Binding an acidic helix and neighboring strands of an AsnC family regulator

This site asks a binder to deal with charged and oily surface side by side. Acidic side chains, which are costly to take out of water without a polar partner, lie among tyrosines and aliphatic residues on a helix, a loop and nearby strands. The target is an AsnC family transcriptional regulator from Phyllobacteriaceae, possibly a single domain of it, and the binder is an antibody Fv.

Target sequence: MKTVFVQLQCVPGQTYAVADELYEREVASELYSTSGDYDLMMKIYIEDDVDIGKFINENVANVPGIVRSLTTLTFKAF

Starting design: VH: QVQLVQSGAEVKKPGASVKVSCKAFGYTFTDHYMHWVRQAPGQGLEWVGWIYPGTGRTRYAQKFQGRVTMTRDTSISTAYMELSRLRSDDTAVYYCARVSIFLMGGIVSWGQGTMVTVSS VL: DIQMTQSPSSVSASVGDRVTIACQASQYSGHYYNWYQQRPGKAPQLLIYAISKLHSGVPSRFSGSGSGTDFTLTINSLQPEDFATYYCQQLKKGVYTFGGGTKLEIK

The two are predicted to dock like this:
């Protein structure tokens, strides 16, 4: 399993709609509302043999109401 | 402080219907799923279904499909569960329960429960 | 059909004991697995969400672990207030499924 963090900037007033859609897709292992330049922070576990970019595009990036996203890959937990 | 306050106990005959209410306090009613979970005397927890008050979307457990209807009135922050064609094995405590989408479907608030007794 | 098989159905233990309760899902659901405590005559309360995350106010003697479809709740150093019934729960495709429960009784 690979750990991936995704930060999401949402259309103003649509943060909960985006969060609700991500919840319905059951894709997140953790989901937070955040302050700053992004509105949501999501943690995902992705299987080692899965193309991360394709997974994000198919399961996350196409949620209505996302303005932009930042995907952070991880290599090792300390 | 979050609180879910349910309607009082009901005694019903087989074949009747029951409608249980759940009034929500202390949070934005339209932002959280409302679930219904029942527990027969001495038995475990059984999920009945959920409603999303913001949209009115619902999902019911297969066992209850066709007999249960979940509704809400957002003007008074109240959810309802109606169960029809009651049988003696529907005798249970019925809980309304608030879910946080940020806790991966964890149920974070429960009502006090409503006892529904179905007997001849 | 999704099933959550919980074991044991009951356990007797003493204050200070370590207890482990197991739950097995018939289908994988990522991290959508939660644990609840129900004291007699009370509504259930969330203990652990997302396999291993302690809900606010839950004592650190409670822990959750698991992977795939096998999950455990562990209670280290049981306290008198821990004698209750425990339920695991899965969320998959919008459907909630509870385990059968484990009654933890004082020895």
């Amino acid at each position: 399993m690979k750990t991936v963090f995704v930060q999401l900037q949402c259309v103003p007033g649509q943060t909960y709609a985006v969060a609700d859609e991500l919840y319905e897709r059951e894709v997140a292992s953790e989901l937070y509302s955040t302050s700053g330049d992004y509105d949501l922070m999501m943690k995902i576990y992705i299987e080692d043999d899965v193309d991360i970019g394709k997974f994000i595009n198919e399961n996350v990036a196409n949620v209505p109401g996302i303005v932009r996203s930042l995907t952070t890959l991880t290599f090792k937990a300390f | 402080q979050v609180q879910l306050v349910q309607s009082g106990a009901e005694v019903k005959k087989p074949g009747a219907s029951v409608k249980v209410s759940c009034k929500a306090f202390g949070y934005t009613f339209t932002d959280h799923y409302m679930h219904w979970v029942r527990q027969a005397p001495g038995q475990g927890l059984e999920w009945v279904g959920w409603i999303y008050p913001g949209t009115g979307r619902t999902r019911y457990a297969q066992k209850f499909q066709g007999r249960v209807t979940m509704t809400r009135d957002t003007s008074i922050s109240t959810a309802y569960m109606e169960l029809s064609r009651l049988r003696s094995d529907d005798t249970a405590v019925y809980y309304c329960a608030r879910v946080s989408i940020f806790l991966m479907g964890g149920i974070v608030s429960w009502g006090q429960g409503t006892m529904v007794t179905v007997s001849s | 059909d999704i099933q959550m098989t919980q074991s044991p159905s009951s356990v007797s233990a003493s204050v200070g004991d370590r207890v482990t309760i197991a739950c097995q899902a018939s289908q994988y659901s990522g991290h959508y697995y939660n644990w609840y405590q129900q004291r007699p005559g009370k509504a259930p309360q969330l203990l652990i969400y997302a396999i291993s995350k302690l809900h606010s106010g839950v004592p650190s003697r409670f822990s959750g672990s698991g992977s795939g479809t096998d999950f455990t709740l562990t209670i280290n150093s049981l306290q008198p207030e821990d004698f209750a019934t425990y339920y695991c729960q899965q969320l998959k495709k919008g459907v909630y499924t509870f385990g059968g429960g484990t009654k933890l009784e004082i020895k």

All structures and binding outcomes here come from prediction, and none is measured. Binder residues carry H: for the heavy chain or L: for the light chain, and residues without a prefix belong to the target. Numbering runs sequentially along each chain. Each trial modifies the baseline, meaning the best design up to that point.

In the starting model, H:Tyr33 and H:Arg57 engage Asp20 and Glu24 on the target helix. H:Ile101 rests on Ala19 and Tyr23, while H:Phe102 reaches from Tyr16 and Ala19 across to the strand residues Leu31, Tyr32 and Leu40. The light chain meets Tyr23, the loop around Glu26 and the strand that follows.

1. H:Y33S in CDR-H1 is combined with H:Y52F in CDR-H2, and predicted affinity falls sharply. In the baseline, H:Tyr33 hydrogen-bonds to Asp20 and Glu24 and lies against Asp20 and Tyr23, while H:Tyr52 touches Asp20. The variant has no reliable pose. Serine is probably too short to replace those contacts, and phenylalanine removes a hydroxyl near an acid, but the two effects cannot be separated.

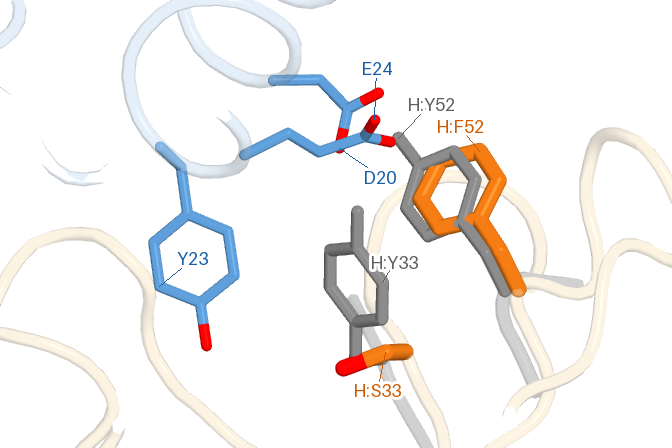
H:Y33S and H:Y52F laid onto the earlier pose, with old side chains in gray, new ones in orange, and target Asp20, Tyr23 and Glu24 in blue. Here and below, any dashes link polar atoms that lie close in one sampled model; some don't hold up in repeat predictions, and the text doesn't count them.

2. H:I101K in CDR-H3, together with L:K53Y in CDR-L2, comes out far behind in the prediction. H:Ile101 ordinarily covers Ala19 and Tyr23, and L:Lys53 forms a salt bridge with Glu30. The new contacts are uncertain because the binder cannot be placed confidently. Either a charge on a nonpolar patch or the loss of the ion pair could be responsible.

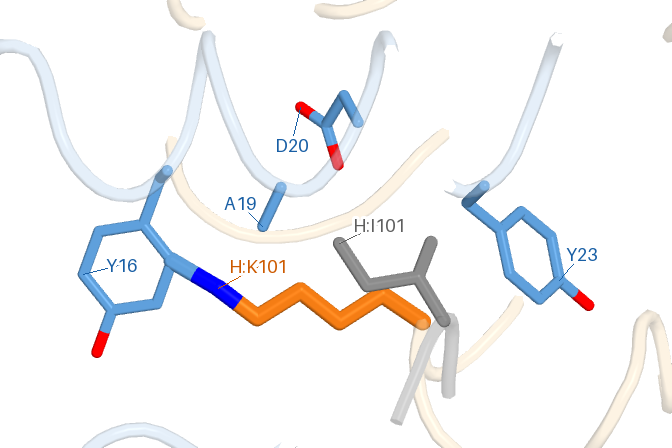
H:I101K with target Tyr16, Ala19, Asp20 and Tyr23.

3. With L:L91I in CDR-L3, predicted binding is greatly reduced. The leucine sits against Tyr23, and no dependable pose emerges for the isoleucine variant. The two side chains match in size and are both hydrophobic, so shape is the likely difference: isoleucine branches next to the backbone, which may fit poorly here.

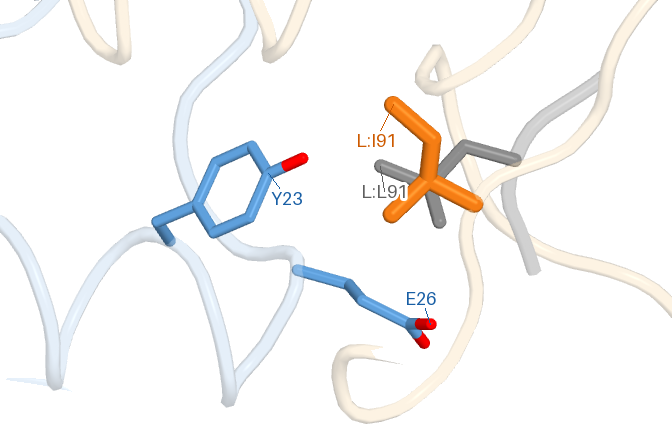
L:L91I with target Tyr23 and Glu26.

4. H:I101Y puts an aromatic ring into CDR-H3, and predicted affinity decreases steeply. Isoleucine fits against Ala19 and Tyr23 on the face of the helix. A tyrosine may be too bulky for that space, although the variant's pose is too uncertain to show a clash. The starting design remains the baseline.

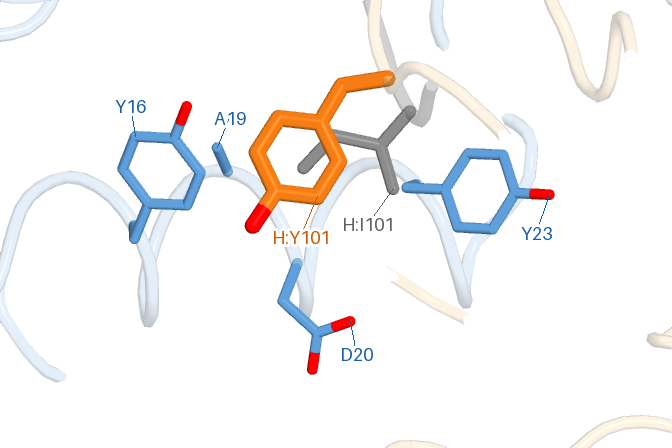
H:I101Y laid onto the earlier pose, with target Tyr16, Ala19, Asp20 and Tyr23.

5. H:M104L in CDR-H3 comes out ahead in the prediction and becomes the baseline. Methionine stretches along Ala28, Ser29, Glu30 and Leu31, where the target's loop runs into a strand, whereas leucine touches only Ala28 and Ser29. The smaller footprint does not explain the gain. One possibility is that the less flexible leucine gives up less freedom on binding.

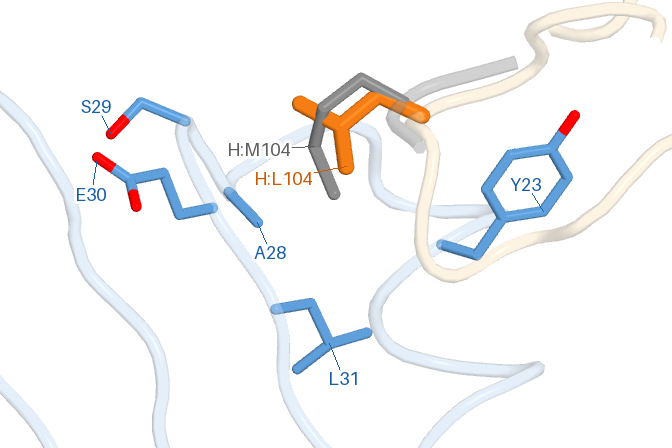
H:M104L with target Tyr23, Ala28, Ser29, Glu30 and Leu31.

6. L:L91R brings a positive charge into CDR-L3, and predicted affinity rises. Where leucine only leans on Tyr23, arginine keeps that contact, hydrogen-bonds to the Tyr23 backbone and lies against Glu26, forming a salt bridge. L:Tyr32 loses its contact with Tyr23. Arginine plausibly suits the spot because its aliphatic stem can cover the ring while its charged tip meets the acid. The substitution is carried forward.

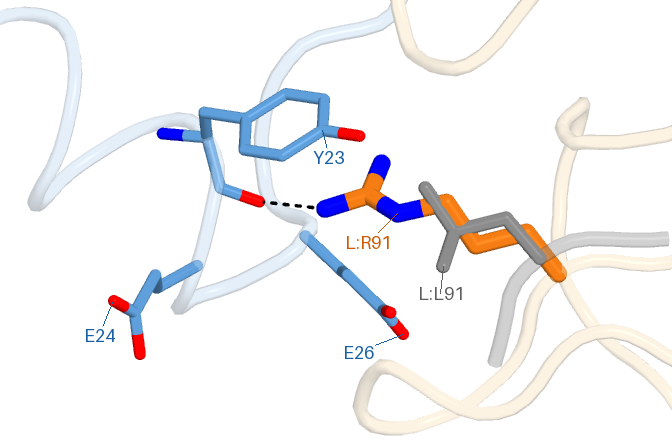
L:L91R with target Tyr23, Glu24 and Glu26.

7. H:I101V shortens a CDR-H3 side chain by one carbon, and predicted binding is reduced. Valine still reaches Tyr23 but no longer touches Ala19. A hydrogen bond from L:Tyr96 to Tyr23 appears elsewhere, yet in this background it apparently does not make up for the looser fit against the helix. The baseline keeps isoleucine.

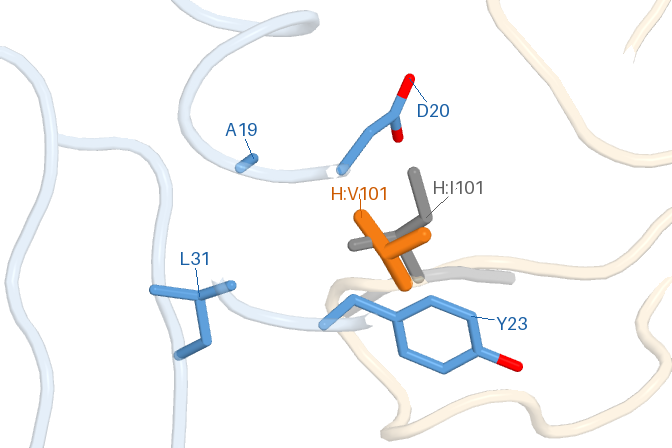
H:I101V with target Ala19, Asp20, Tyr23 and Leu31.

8. When H:Y52D in CDR-H2 is paired with L:Y96H in CDR-L3, predicted affinity falls a long way. In the baseline, H:Tyr52 rests on Asp20 and L:Tyr96 only grazes Tyr23. The variant yields no trustworthy pose. An aspartate facing Asp20 could repel it, but a cost from the histidine cannot be excluded. Neither substitution is kept.

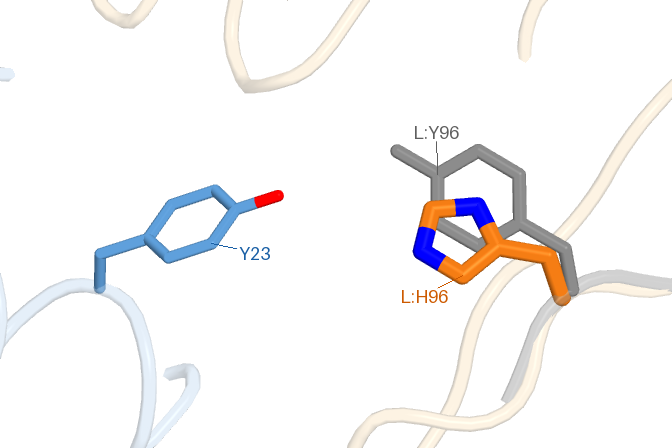
L:Y96H laid onto the earlier pose, with target Tyr23.

9. H:Y52S in CDR-H2 and H:G105L in CDR-H3 together come out far behind in the prediction. Serine replaces the ring's packing against Asp20 with a hydrogen bond, and leucine finds no stable contact where glycine brushes Tyr23. The wider interface shifts: H:Trp50 meets Tyr23 and Glu24, and H:Thr55 meets Tyr16, but H:Arg57 loses its salt bridge to Asp20 and H:Ile101 leaves Ala19 and Tyr23. The new contacts seem a poor exchange for the old. Either substitution could drive the shift, and both are dropped.

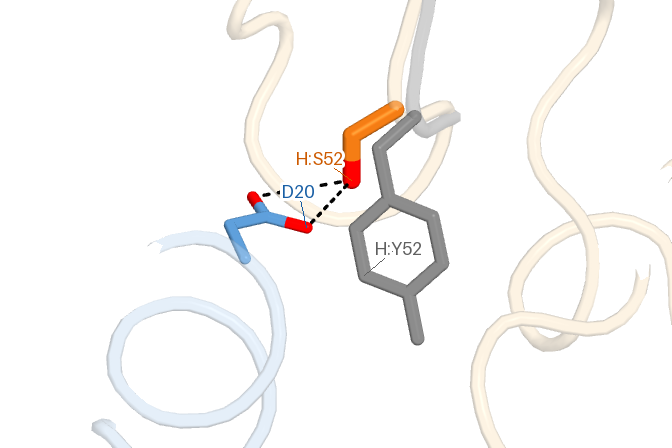
H:Y52S with target Asp20, the old binder laid onto the new pose.

10. H:D31F in CDR-H1 leaves predicted binding essentially unchanged. Both aspartate and phenylalanine lie against Tyr16 on the helix. An aromatic partner might seem better suited to a tyrosine, but it reaches no further target residue, which suggests that this contact is not very selective. H:Asp31 stays.

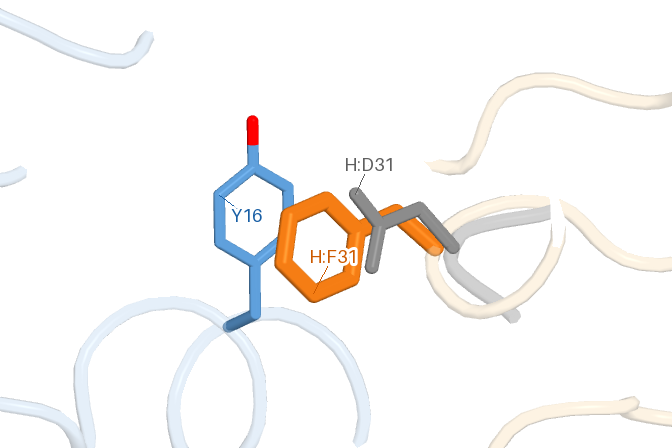
H:D31F with target Tyr16.

11. With H:G54S in CDR-H2 and H:S100D in CDR-H3, predicted affinity increases, and both enter the baseline. Neither position makes a lasting contact with the target before or after, so the contacts offer no explanation. An effect on loop conformation is conceivable, since serine is more restricted than glycine and H:Asp100 adjoins H:Ile101, but neither substitution can be credited alone.

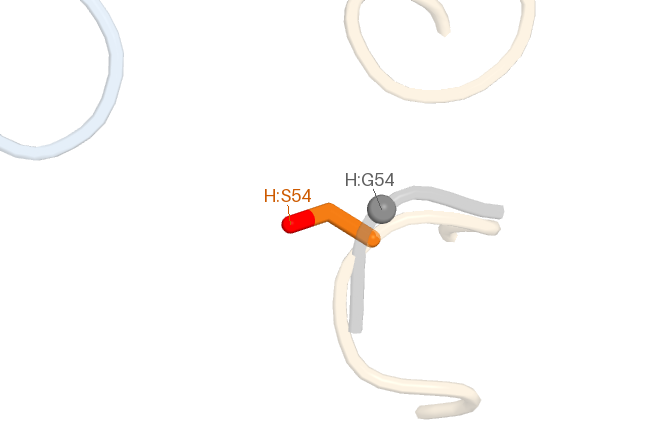
H:G54S, with no target residue near enough to draw.

12. H:I101V is repeated on the new baseline, and predicted binding is about unchanged. This time valine preserves the isoleucine's contacts, now Ala19, Asp20 and Tyr23. H:Tyr33 loses its hydrogen bond to Asp20 while H:Tyr52 gains one, L:Tyr96 bonds to Tyr23, and H:His32 touches Tyr16. Keeping Ala19 covered may account for the difference from trial 7, so the cost of a smaller side chain seems to depend on its surroundings. Isoleucine is retained.

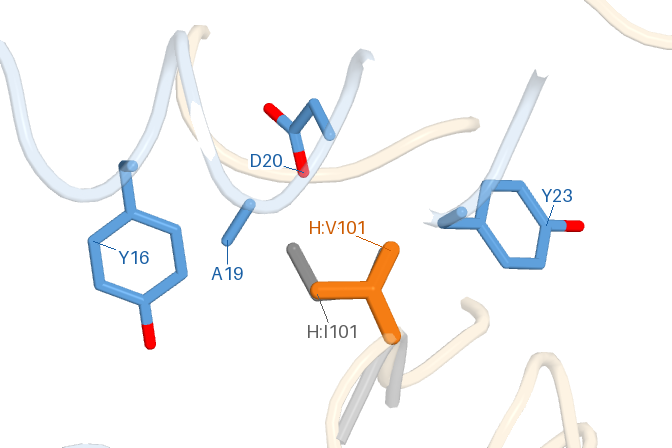
H:I101V with target Tyr16, Ala19, Asp20 and Tyr23.

13. L:R91K exchanges one cation for another in CDR-L3, and the design comes out roughly level in the prediction. Lysine keeps the Tyr23 packing and the Glu26 salt bridge. It lacks arginine's packing against Glu26 and its hydrogen bond to the Tyr23 backbone, and L:Tyr32 loses a bond to the Glu26 backbone. A long, positively charged side chain therefore appears to matter more than those bonds. Arginine stays in the baseline.

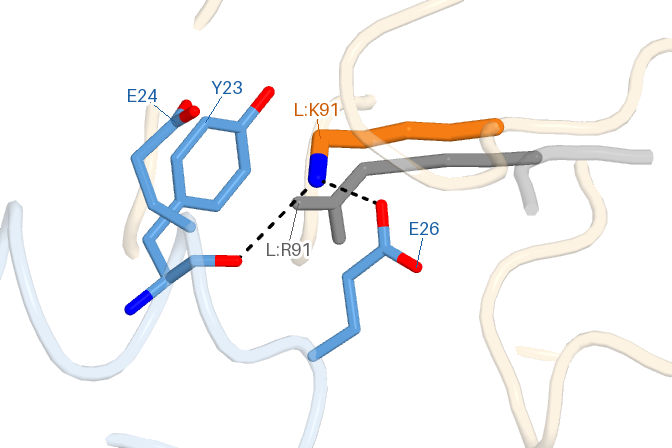
L:R91K with target Tyr23, Glu24 and Glu26.

14. H:L104M restores the original CDR-H3 residue, and predicted affinity holds about steady. Methionine adds Leu31 to the leucine's current contacts with Ala28, Ser29 and Glu30. Meanwhile L:Tyr96 gains a hydrogen bond to Tyr23, and H:Ile101 parts from Asp20. The advantage of leucine in trial 5 thus seems to depend on the background, though it remains in the baseline.

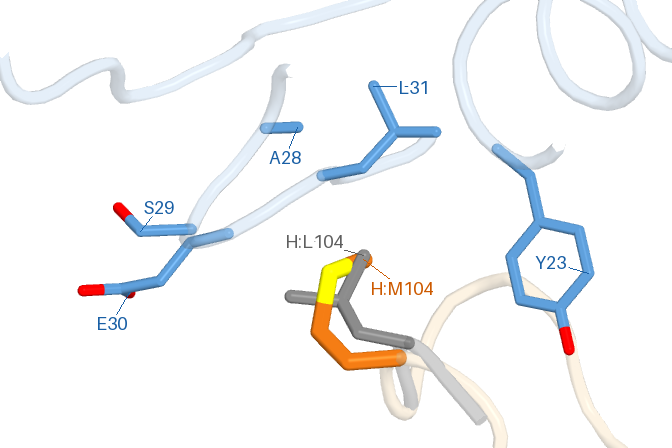
H:L104M with target Tyr23, Ala28, Ser29, Glu30 and Leu31.

15. After H:Y33L in CDR-H1, predicted affinity decreases sharply. Leucine still touches Tyr23, but it loses the packing against Asp20 and cannot hydrogen-bond to Asp20 or Glu24. The light chain gains contacts with Tyr23, while H:Leu104 leaves Glu30 and L:Tyr32 loses its bond to the Glu26 backbone. Unlike trial 1, this isolates the position, and it suggests that the acidic helix needs a polar partner as well as hydrophobic cover. Tyrosine is kept.

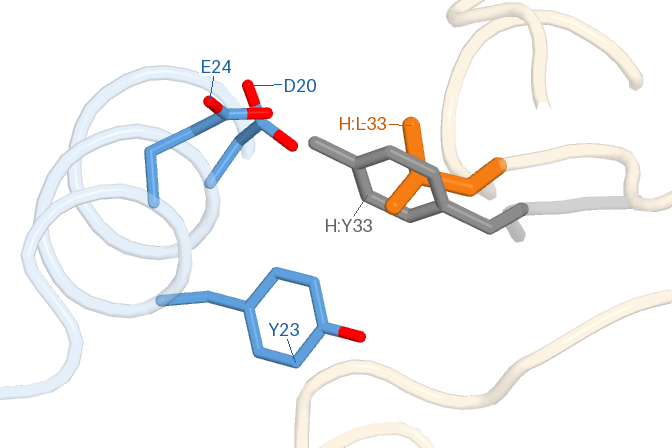
H:Y33L with target Asp20, Tyr23 and Glu24.

16. With L:H31F in CDR-L1, predicted binding is effectively unchanged. Histidine lies against Tyr45, and phenylalanine touches both Tyr45 and Ser29. More nonpolar contact in this area appears to bring little, and the substitution is not carried forward.

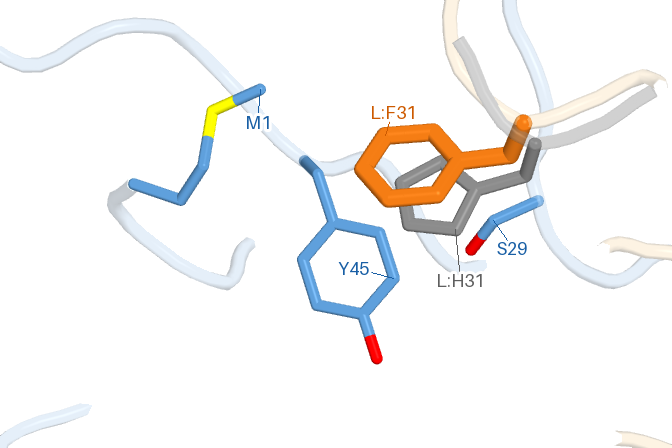
L:H31F with target Met1, Ser29 and Tyr45.

17. L:H31G removes the same CDR-L1 side chain, and predicted binding is improved. The Tyr45 contact disappears, and glycine makes no persistent contact in its place, so the contacts do not account for the gain. Glycine may let the loop settle more comfortably than either ring does, which would fit the similar showing of histidine and phenylalanine. The substitution joins the baseline.

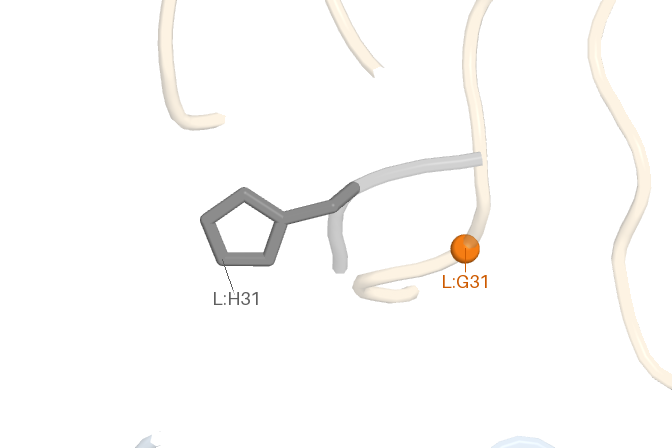
L:H31G, the old binder laid onto the new pose, with no target residue near enough to draw.

The best design overall carries H:G54S, H:S100D, H:M104L, L:H31G and L:L91R. It comes out far ahead of the starting design in the prediction, and its interface is modelled with confidence.

Final design: VH: QVQLVQSGAEVKKPGASVKVSCKAFGYTFTDHYMHWVRQAPGQGLEWVGWIYPSTGRTRYAQKFQGRVTMTRDTSISTAYMELSRLRSDDTAVYYCARVDIFLLGGIVSWGQGTMVTVSS VL: DIQMTQSPSSVSASVGDRVTIACQASQYSGGYYNWYQQRPGKAPQLLIYAISKLHSGVPSRFSGSGSGTDFTLTINSLQPEDFATYYCQQRKKGVYTFGGGTKLEIK

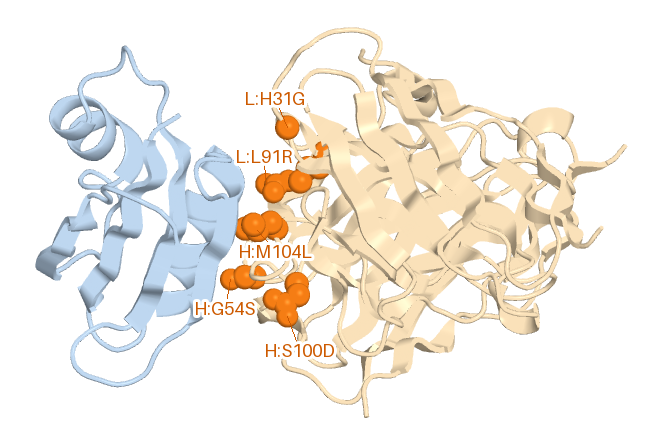
The whole final complex, with the target in pale blue, the binder in pale orange and side chains that differ from the start as orange spheres.

The predictions favor a binder that gives the target's acids polar or positive partners. The clearest cases are H:Tyr33, whose ring and hydroxyl serve Asp20, Tyr23 and Glu24, and a long cation at L:91, either arginine or lysine, spanning Tyr23 and Glu26. The final model also keeps salt bridges from H:Arg57 to Asp20 and Glu24 and from L:Lys53 to Glu30, while L:Tyr32 and the backbone of L:Lys93 and L:Gly94 hydrogen-bond to the target's loop. No trial isolates these contributions.

For the nonpolar surface, the predictions favor a compact aliphatic residue at H:101, with isoleucine more dependable than valine, and leucine or methionine at H:104. H:Phe102 links the helix and strands in the first and final models but is never varied. H:31 accepts aspartate or phenylalanine, glycine does best of the residues tried at L:31, and H:Ser54 and H:Asp100 are favored as a pair without steady target contact.

The substitutions to avoid, on these predictions, are leucine at H:33, tyrosine at H:101 and isoleucine at L:91. Replacing H:Tyr52, charging H:101, removing the cation at L:53 and enlarging H:Gly105 also call for caution, although each is seen only alongside another substitution.